Engineer: The target is the bacterial UPF0102 protein COX53_01885, possibly just one domain of it: MACNFDVGKVGEGIAKNYLESKGYIVLEERFRSKRWGELDLICGKEGVLIFVEVKTRVSASFGNPALAVGYYKQKALRRAALYYCKTHPNCSESLRMDVIAIVLDNDGKTACEIKHYKNAF

The starting design is a 69-residue minibinder: VRARLRYRVDGEERSFTIEERSPEDVLDTVYEARRSERARRRLARAHGISVEAVREWLRSEPVIDLLPQ

Computed backbone of the complex, before any changes:
């Protein structure tokens, strides 16, 4: 079960449902830029375009540094966000970059904690 | 490139404008200001705004408006 198990994809699905329940419109999932990597979720709310990085860990991993987003990864994600804006000229010019941190139960499927950090990167 | 940094205080919308060489630099400047007081002071000095306005902006669900070229 743990091998080949995509904890990140599970977390992204939970984050999507969480955001939708809070009134966000999910516009894209796993958007690939040409050279800056992949954005996990792109959302709209109240005229603002919100780029979301989802960080997921399993509960048994107390204090797991995997919830910290690296300086260079965040820099690349900001470039990926600008690439999205350039290639989607009808989207909003008002931007925000968020992190959603998810802790899964030991089953790797059920969220026991969801934290939404607005303007995180 | 000019960007408006918007926020709300007690329901009242406020903003200030920064100017950087590129949209990438705007986003990098905002990121750095989140991470250190030194960066917040640098941003404030570079654009003639109070460091307190920068702190307020960062506390209040801030939004970045990239303005037309």
């Amino acid at each position: 079960m743990a091998c080949n198990f995509d904890v990140g994809k599970v977390g992204e699905g939970i984050a999507k449902n969480y955001l939708e329940s809070k009134g966000y419109i999910v516009l894209e999932e796993r958007f690939r830029s040409k050279r800056w990597g992949e954005l996990d979720l792109i959302c709209g709310k109240e005229g603002v375009l919100i780029f979301v990085e989802v960080k997921t860990r399993v509960s048994a991993s107390f204090g797991n540094p995997a919830l910290a987003v690296g300086y260079y990864k965040q820099k690349a994600l900001r470039r990926a966000a600008l690439y999205y804006c350039k290639t989607h000229p009808n989207c909003s010019e008002s931007l925000r970059m968020d992190v959603i941190a998810i802790v899964l139960d030991n089953d790797g499927k059920t969220a026991c904690e969801i934290k939404h950090y607005k303007n995180a990167f | 490139v000019r960007a408006r940094l918007r926020y709300r205080v007690d329901g009242e919308e406020r903003s200030f404008t920064i100017e950087e060489r590129s949209p990438e630099d705007v986003l990098d400047t905002v990121y750095e200001a989140r991470r250190s007081e030194r960066a917040r002071r640098r941003l404030a000095r570079a654009h003639g705004i109070s460091v307190e306005a920068v702190r307020e902006w960062l506390r209040s669900e801030p939004v970045i408006d990239l303005l037309p070229q």

Where do they meet?

Analyst: The structures and outcomes here all come from prediction, with no binding measured. The binder's first helix lies against a helical stretch of the target, bringing P23, E24, L27, D28, Y31 and E32 to a surface formed by target Y71, Q74, R78, R79 and L82. The binder's third strand pairs through the backbones of I64 and L66 with target L95 and E93. Binder R34, E61 and P62 meet the target loop around K118 and N119.

Engineer: What does E19R/W57F do to the starting design?

Analyst: It is predicted to be advantageous. Position 19 in the binder's second strand and position 57 in its third helix have no steady target contact before or after, so contacts don't explain the gain. Both mutations carry forward into the parent, the design against which the next variant is compared.

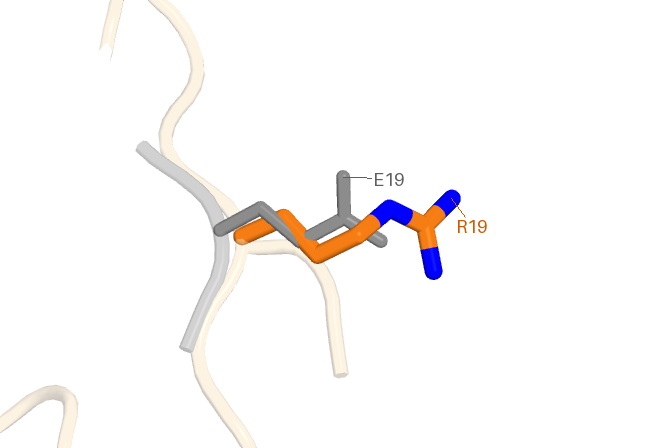
E19R, with no target residue near enough to draw; close-ups show old side chains in gray, new ones in orange and target residues in blue. Dashes in these pictures mark polar contacts in a single prediction; some don't hold up in repeat predictions, and the text doesn't count them.

Engineer: And P23V/E32Q/R34E?

Analyst: That is predicted to be very damaging. In the parent's first helix, P23 rests on target L82, E32 hydrogen-bonds to target Y71, and R34 to the backbone of target N119. Glutamate cannot replace arginine as a donor to that backbone, which may matter. The variant has no reliable placement on the target, so its new contacts are unknown. The parent stays.

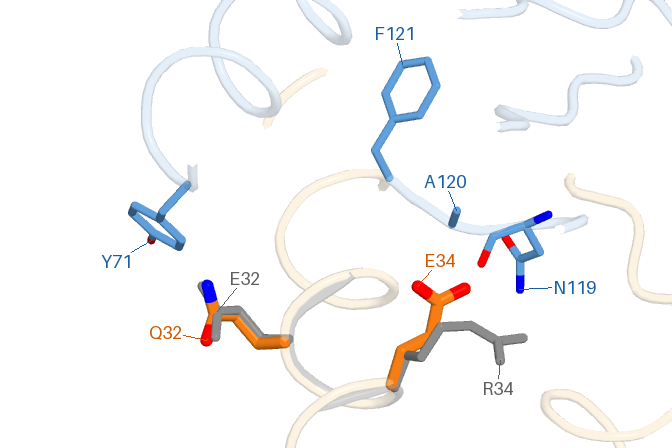
R34E and E32Q laid onto the parent's pose, with target Y71, N119, A120 and F121.

Engineer: What about P23L/E32M/L66A?

Analyst: The prediction is again strongly damaging, with no dependable pose. Leucine adds bulk beside target L82, methionine gives up the carboxylate that bonds to target Y71, and alanine removes most of the strand side chain lying on target L95. Any of these could contribute.

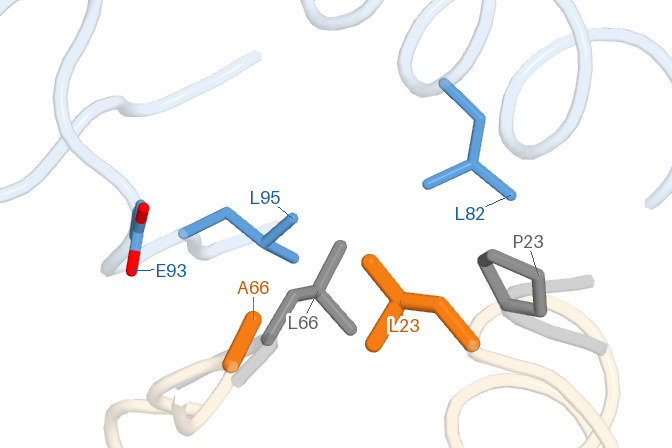
L66A and P23L, with target L82, E93 and L95.

Engineer: How does L27P/Y31N/L58S fare?

Analyst: It is predicted to be severely damaging, and the complex becomes uncertain. Binder L27 normally nestles against target R78, L82 and M97, while Y31 contacts target Y71, R78 and F121 and hydrogen-bonds to Q74. Proline may distort the helix, and asparagine offers much less surface than tyrosine. L58, in the binder's third helix, only grazes target N119.

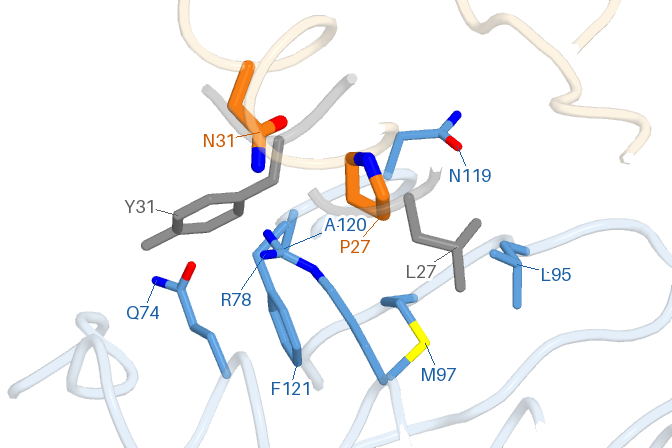
Y31N and L27P, with target Q74, R78, L95, M97, N119, A120 and F121.

Engineer: What happens with D28L/Y31F?

Analyst: This pair is predicted to be highly damaging, leaving no trustworthy pose. Binder D28 forms salt bridges with target R78 and R79, which leucine cannot do. Phenylalanine keeps the ring at 31 but lacks the hydroxyl, the likely partner of target Q74. Lost polar pairing is a plausible cause.

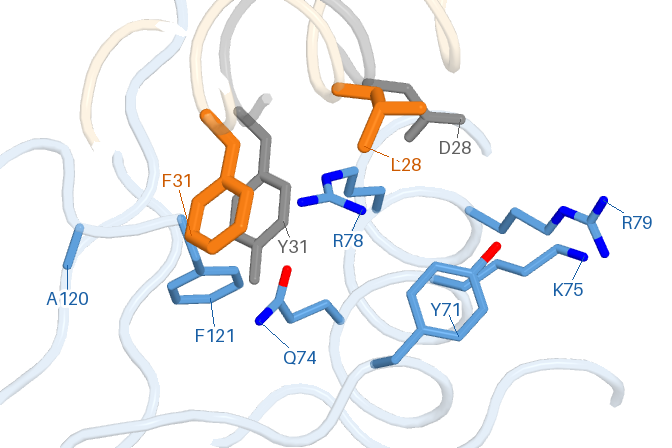
Y31F and D28L, with target Y71, Q74, K75, R78, R79, A120 and F121.

Engineer: And L27I/Y31V/I64Y?

Analyst: Very damaging, according to the prediction, and the binder has no settled position. Isoleucine and valine branch close to the backbone, which suits helices less well, and valine lacks tyrosine's reach toward target Q74 and F121. Binder I64 pairs with target L95 through its backbone, so that contact alone says little about tyrosine there.

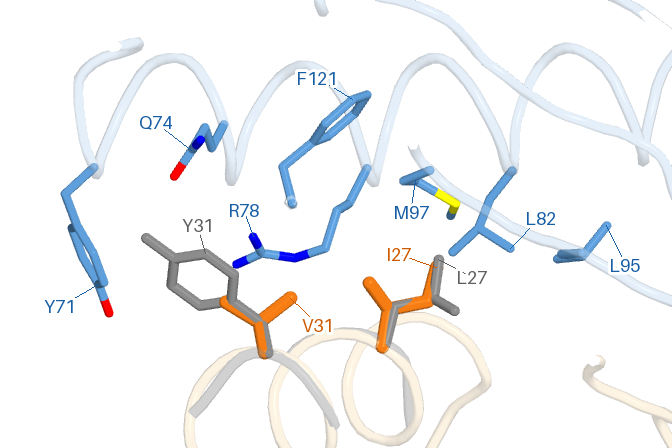
Y31V and L27I laid onto the parent's pose, with target Y71, Q74, R78, L82, L95, M97 and F121.

Engineer: What is the outcome for L27Y/V63N?

Analyst: It is predicted to be heavily damaging, without a credible pose. Tyrosine may be too large for leucine's place between target R78 and L82. In the binder's third strand, V63 leans on target V48 and S94, and asparagine would put a polar amide at that largely nonpolar contact.

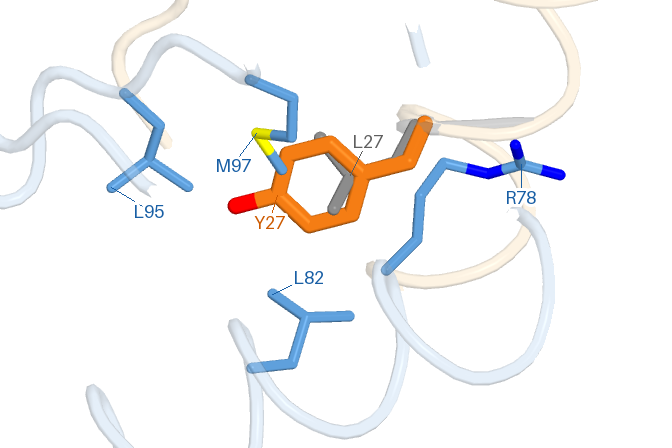
L27Y laid onto the parent's pose, with target R78, L82, L95 and M97.

Engineer: How about D28H/Y31I?

Analyst: The pair is predicted to be severely damaging, and its placement is unresolved. Histidine offers no negative charge to target R78 and R79, and isoleucine has neither an aromatic face nor a hydrogen-bonding group for target Q74. As with D28L/Y31F, the effects of these positions cannot be separated.

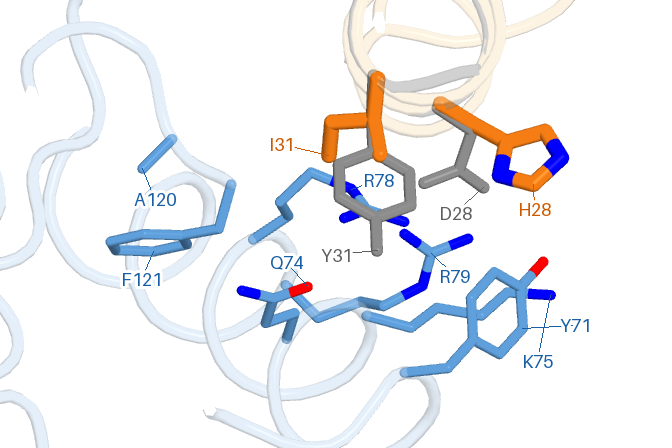
Y31I and D28H laid onto the parent's pose, with target Y71, Q74, K75, R78, R79, A120 and F121.

Engineer: What does P62L/D65N/L66F give?

Analyst: A strongly damaging prediction, with no reliable complex. Binder P62 sits against target N119 in the loop leading into the third strand, D65 hydrogen-bonds to target S94, and L66 lies on target L95. Asparagine can still hydrogen-bond, though without the charge, while the larger side chains at 62 and 66 might crowd the strand pairing.

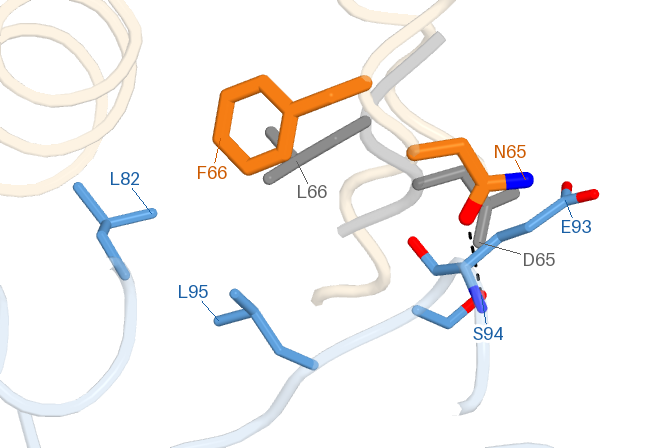
L66F and D65N, with target L82, E93, S94 and L95.

Engineer: And Y31M/E61P/I64L?

Analyst: It is predicted to be very damaging, and no pose is convincing. Methionine loses the ring and hydroxyl at 31. Proline removes the charge that binder E61 offers to target K118, and stiffens the loop. Leucine at 64 could in principle keep its backbone pairing with target L95.

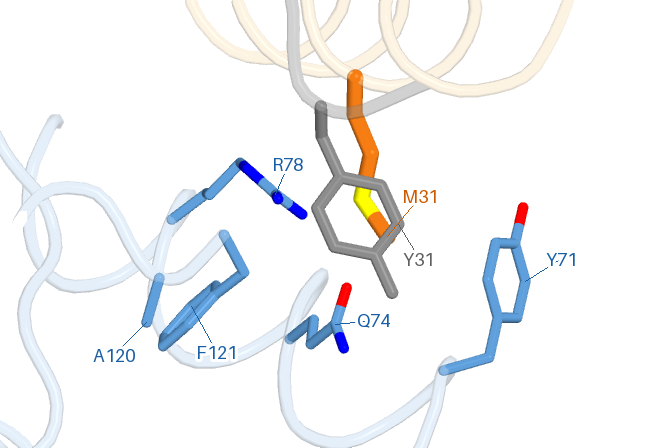
Y31M, with target Y71, Q74, R78, A120 and F121.

Engineer: What about E24D/P62A?

Analyst: That is predicted to be tolerated, about level with the parent. Binder E24 lies against target R79 and L82, whereas the shorter D24 forms a salt bridge with R79. A62 only brushes target R96 and N119. Binder D28 trades target R79 for K75, and R34 adds a hydrogen bond to target N119 and contact with F121. However, binder R6 loses its hydrogen bond to target S94, and L27 leaves target M97. Gains and losses appear to cancel, and neither mutation is kept.

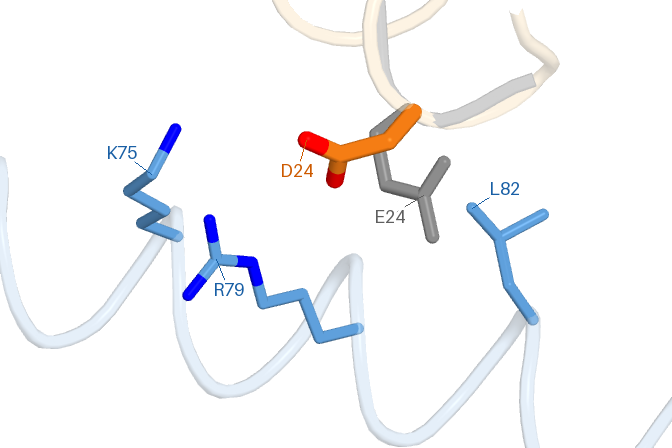
E24D, with target K75, R79 and L82.

Engineer: How does E32D/L66A do?

Analyst: The prediction calls it highly damaging and gives no dependable placement. Aspartate keeps the charge but may fall short of target Y71. Alanine can still offer its backbone to target E93, but covers little of L95.

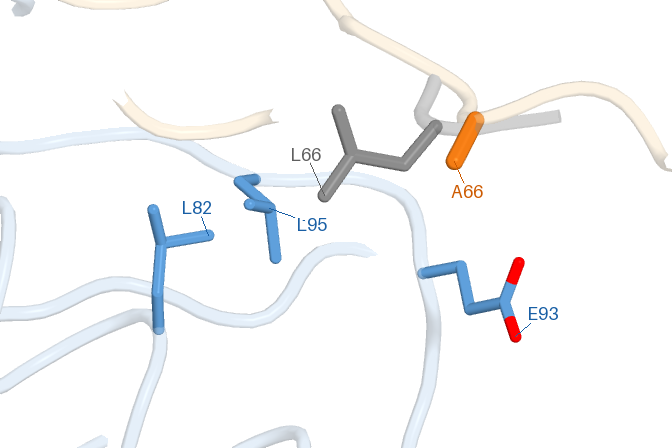
L66A laid onto the parent's pose, with target L82, E93 and L95.

Engineer: And R6K/L27F/L66F?

Analyst: This variant is predicted to be severely damaging, with its pose in doubt. Lysine alters the first-strand side chain that hydrogen-bonds to target S94, though the tolerated variant does without that bond. The likelier trouble is fitting rigid rings where leucines meet target L82 and L95.

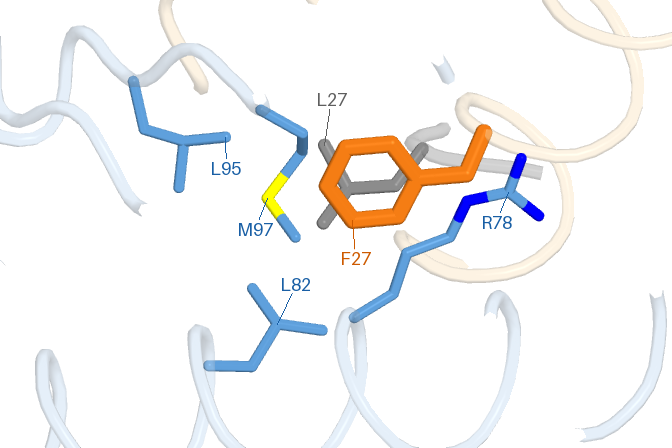
L27F, with target R78, L82, L95 and M97.

Engineer: What comes of P23L/D28Y/P62K?

Analyst: It is predicted to be very damaging, and the binder finds no clear position. Tyrosine removes the acid facing target R78 and R79, leucine enlarges the contact residue at target L82, and lysine brings positive charge near target R96 and K118. Lost attraction, crowding and repulsion are all possible.

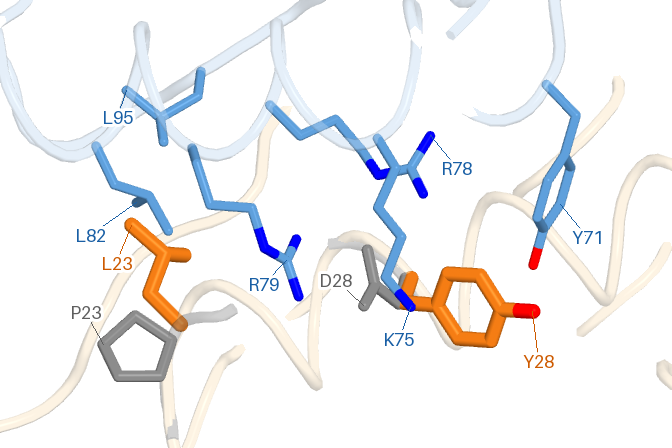
D28Y and P23L laid onto the parent's pose, with target Y71, K75, R78, R79, L82 and L95.

Engineer: What about P23I/I64L?

Analyst: Strongly damaging is the prediction, again without a reliable pose. Isoleucine might be too bulky against target L82. Leucine at 64 has the same backbone groups for target L95 but a lower preference for strands, so either mutation could be responsible.

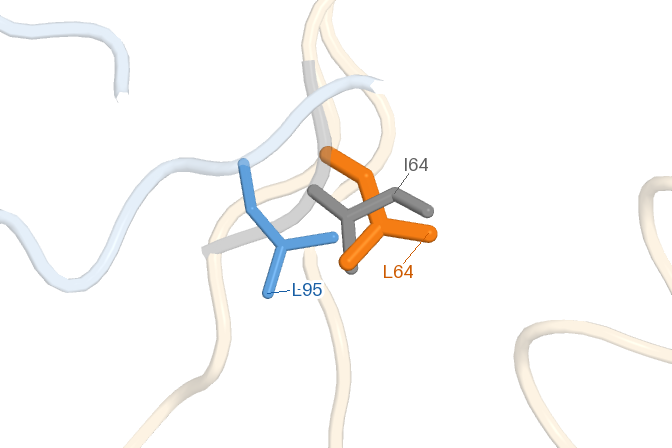
I64L, with target L95.

Engineer: And L27A/Y31F/E32N?

Analyst: Together they are predicted to be heavily damaging, leaving the complex undefined. Alanine would leave a gap by target R78 and L82, phenylalanine has no hydroxyl for target Q74, and asparagine may not reach target Y71. The helix probably loses both fit and polar pairing.

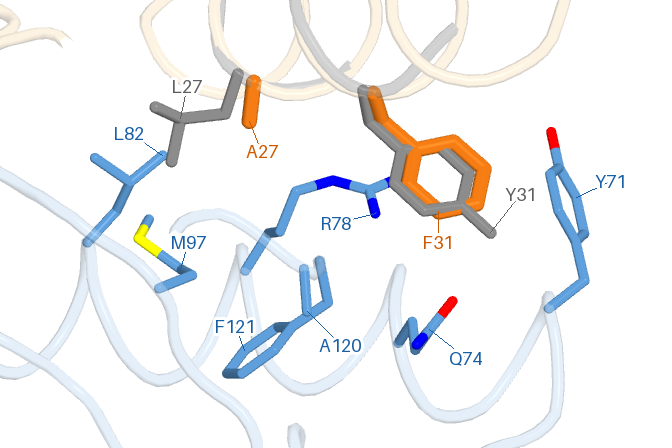
Y31F and L27A laid onto the parent's pose, with target Y71, Q74, R78, L82, M97, A120 and F121.

Engineer: How does D28E/E32R/R34Q compare?

Analyst: It is predicted to be highly damaging, with no trustworthy placement. Glutamate preserves the charge at 28 but shifts it relative to target R78 and R79. R32 puts a positive charge by target Y71, on an already basic face, and Q34 has less reach toward the backbone of target N119.

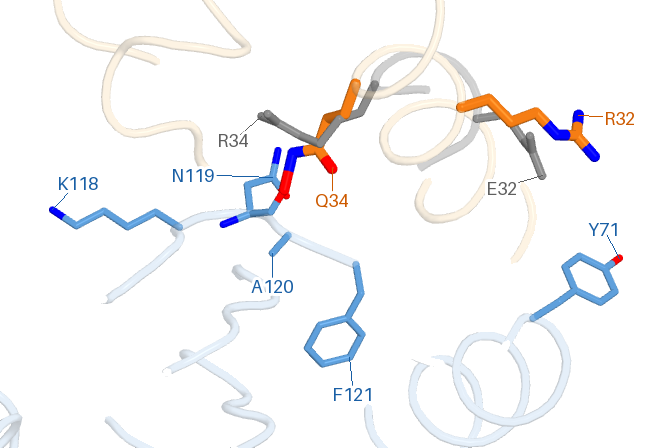
R34Q and E32R, with target Y71, K118, N119, A120 and F121.

Engineer: What does E32S/L66G do?

Analyst: The predicted effect is severely damaging, and the pose is uncertain. Serine is probably too short to reach target Y71. Glycine leaves no side chain against target L95 and may loosen the strand where it pairs with target E93.

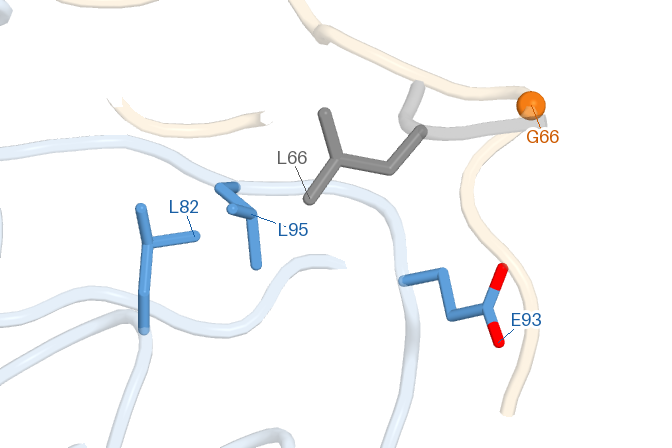
L66G laid onto the parent's pose, with target L82, E93 and L95.

Engineer: And P23A/R35H/P62G?

Analyst: It is predicted to be strongly advantageous, and becomes the parent. A23 retains proline's contact with target L82. H35 just grazes target Q74, where R35 has no steady contact, and G62 only skims target R96 and N119. Binder E24 gains salt bridges with target K75 and R79, and D28 gains one with K75. Meanwhile E24 leaves target L82, L27 leaves target M97, and R6 loses its bond to target S94.

Small residues replacing the prolines may let the binder settle with its acids better aligned to the basic patch. That is an inference, and no single mutation can take the credit.

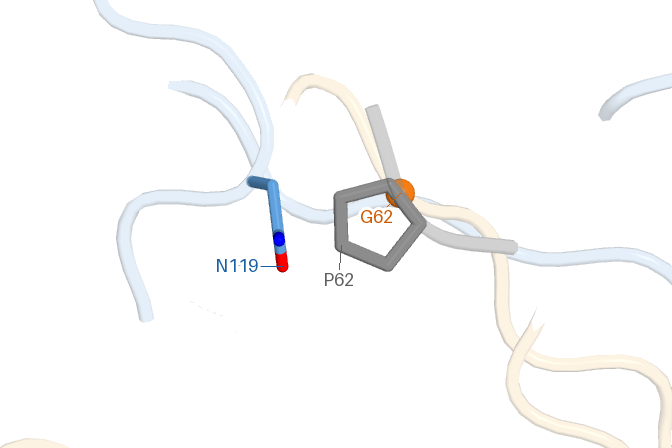
P62G, with target N119.

Engineer: Which design is best overall?

Analyst: That last variant, carrying E19R/P23A/R35H/W57F/P62G. It is predicted to be far better than the start, with a confidently modelled interface in which the backbones of binder F57 and S60 also hydrogen-bond to target N119.

Its sequence is: VRARLRYRVDGEERSFTIRERSAEDVLDTVYEARHSERARRRLARAHGISVEAVREFLRSEGVIDLLPQ

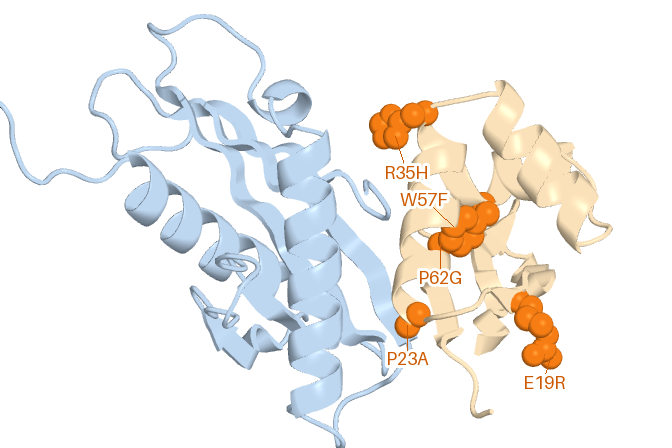
The final complex, with the target in pale blue, the binder in pale orange and side chains that differ from the start as orange spheres.

Engineer: So what does this target want from a binder?

Analyst: The predictions favor a helix presenting acids at 24 and 28 to target K75, R78 and R79, leucine at 27 against target R78 and L82, and tyrosine at 31 to lie on target Y71 and hydrogen-bond to Q74. Arginine at 34 and glutamate at 61 suit target N119 and K118, respectively. Alongside, they favor a strand paired with target E93 and L95, with nonpolar V63, I64 and L66, and with D65 bonding to target S94. Small residues at 23 and 62 appear welcome.

They argue against bulk at 23 or 62, resizing the leucines at 27 or 66, replacing Y31, or removing the charge at 28. Variants altering E32 also fare badly, although its bond to target Y71 is not a steady feature of the final model. Every variant combines mutations, so these preferences are patterns across variants, not isolated effects.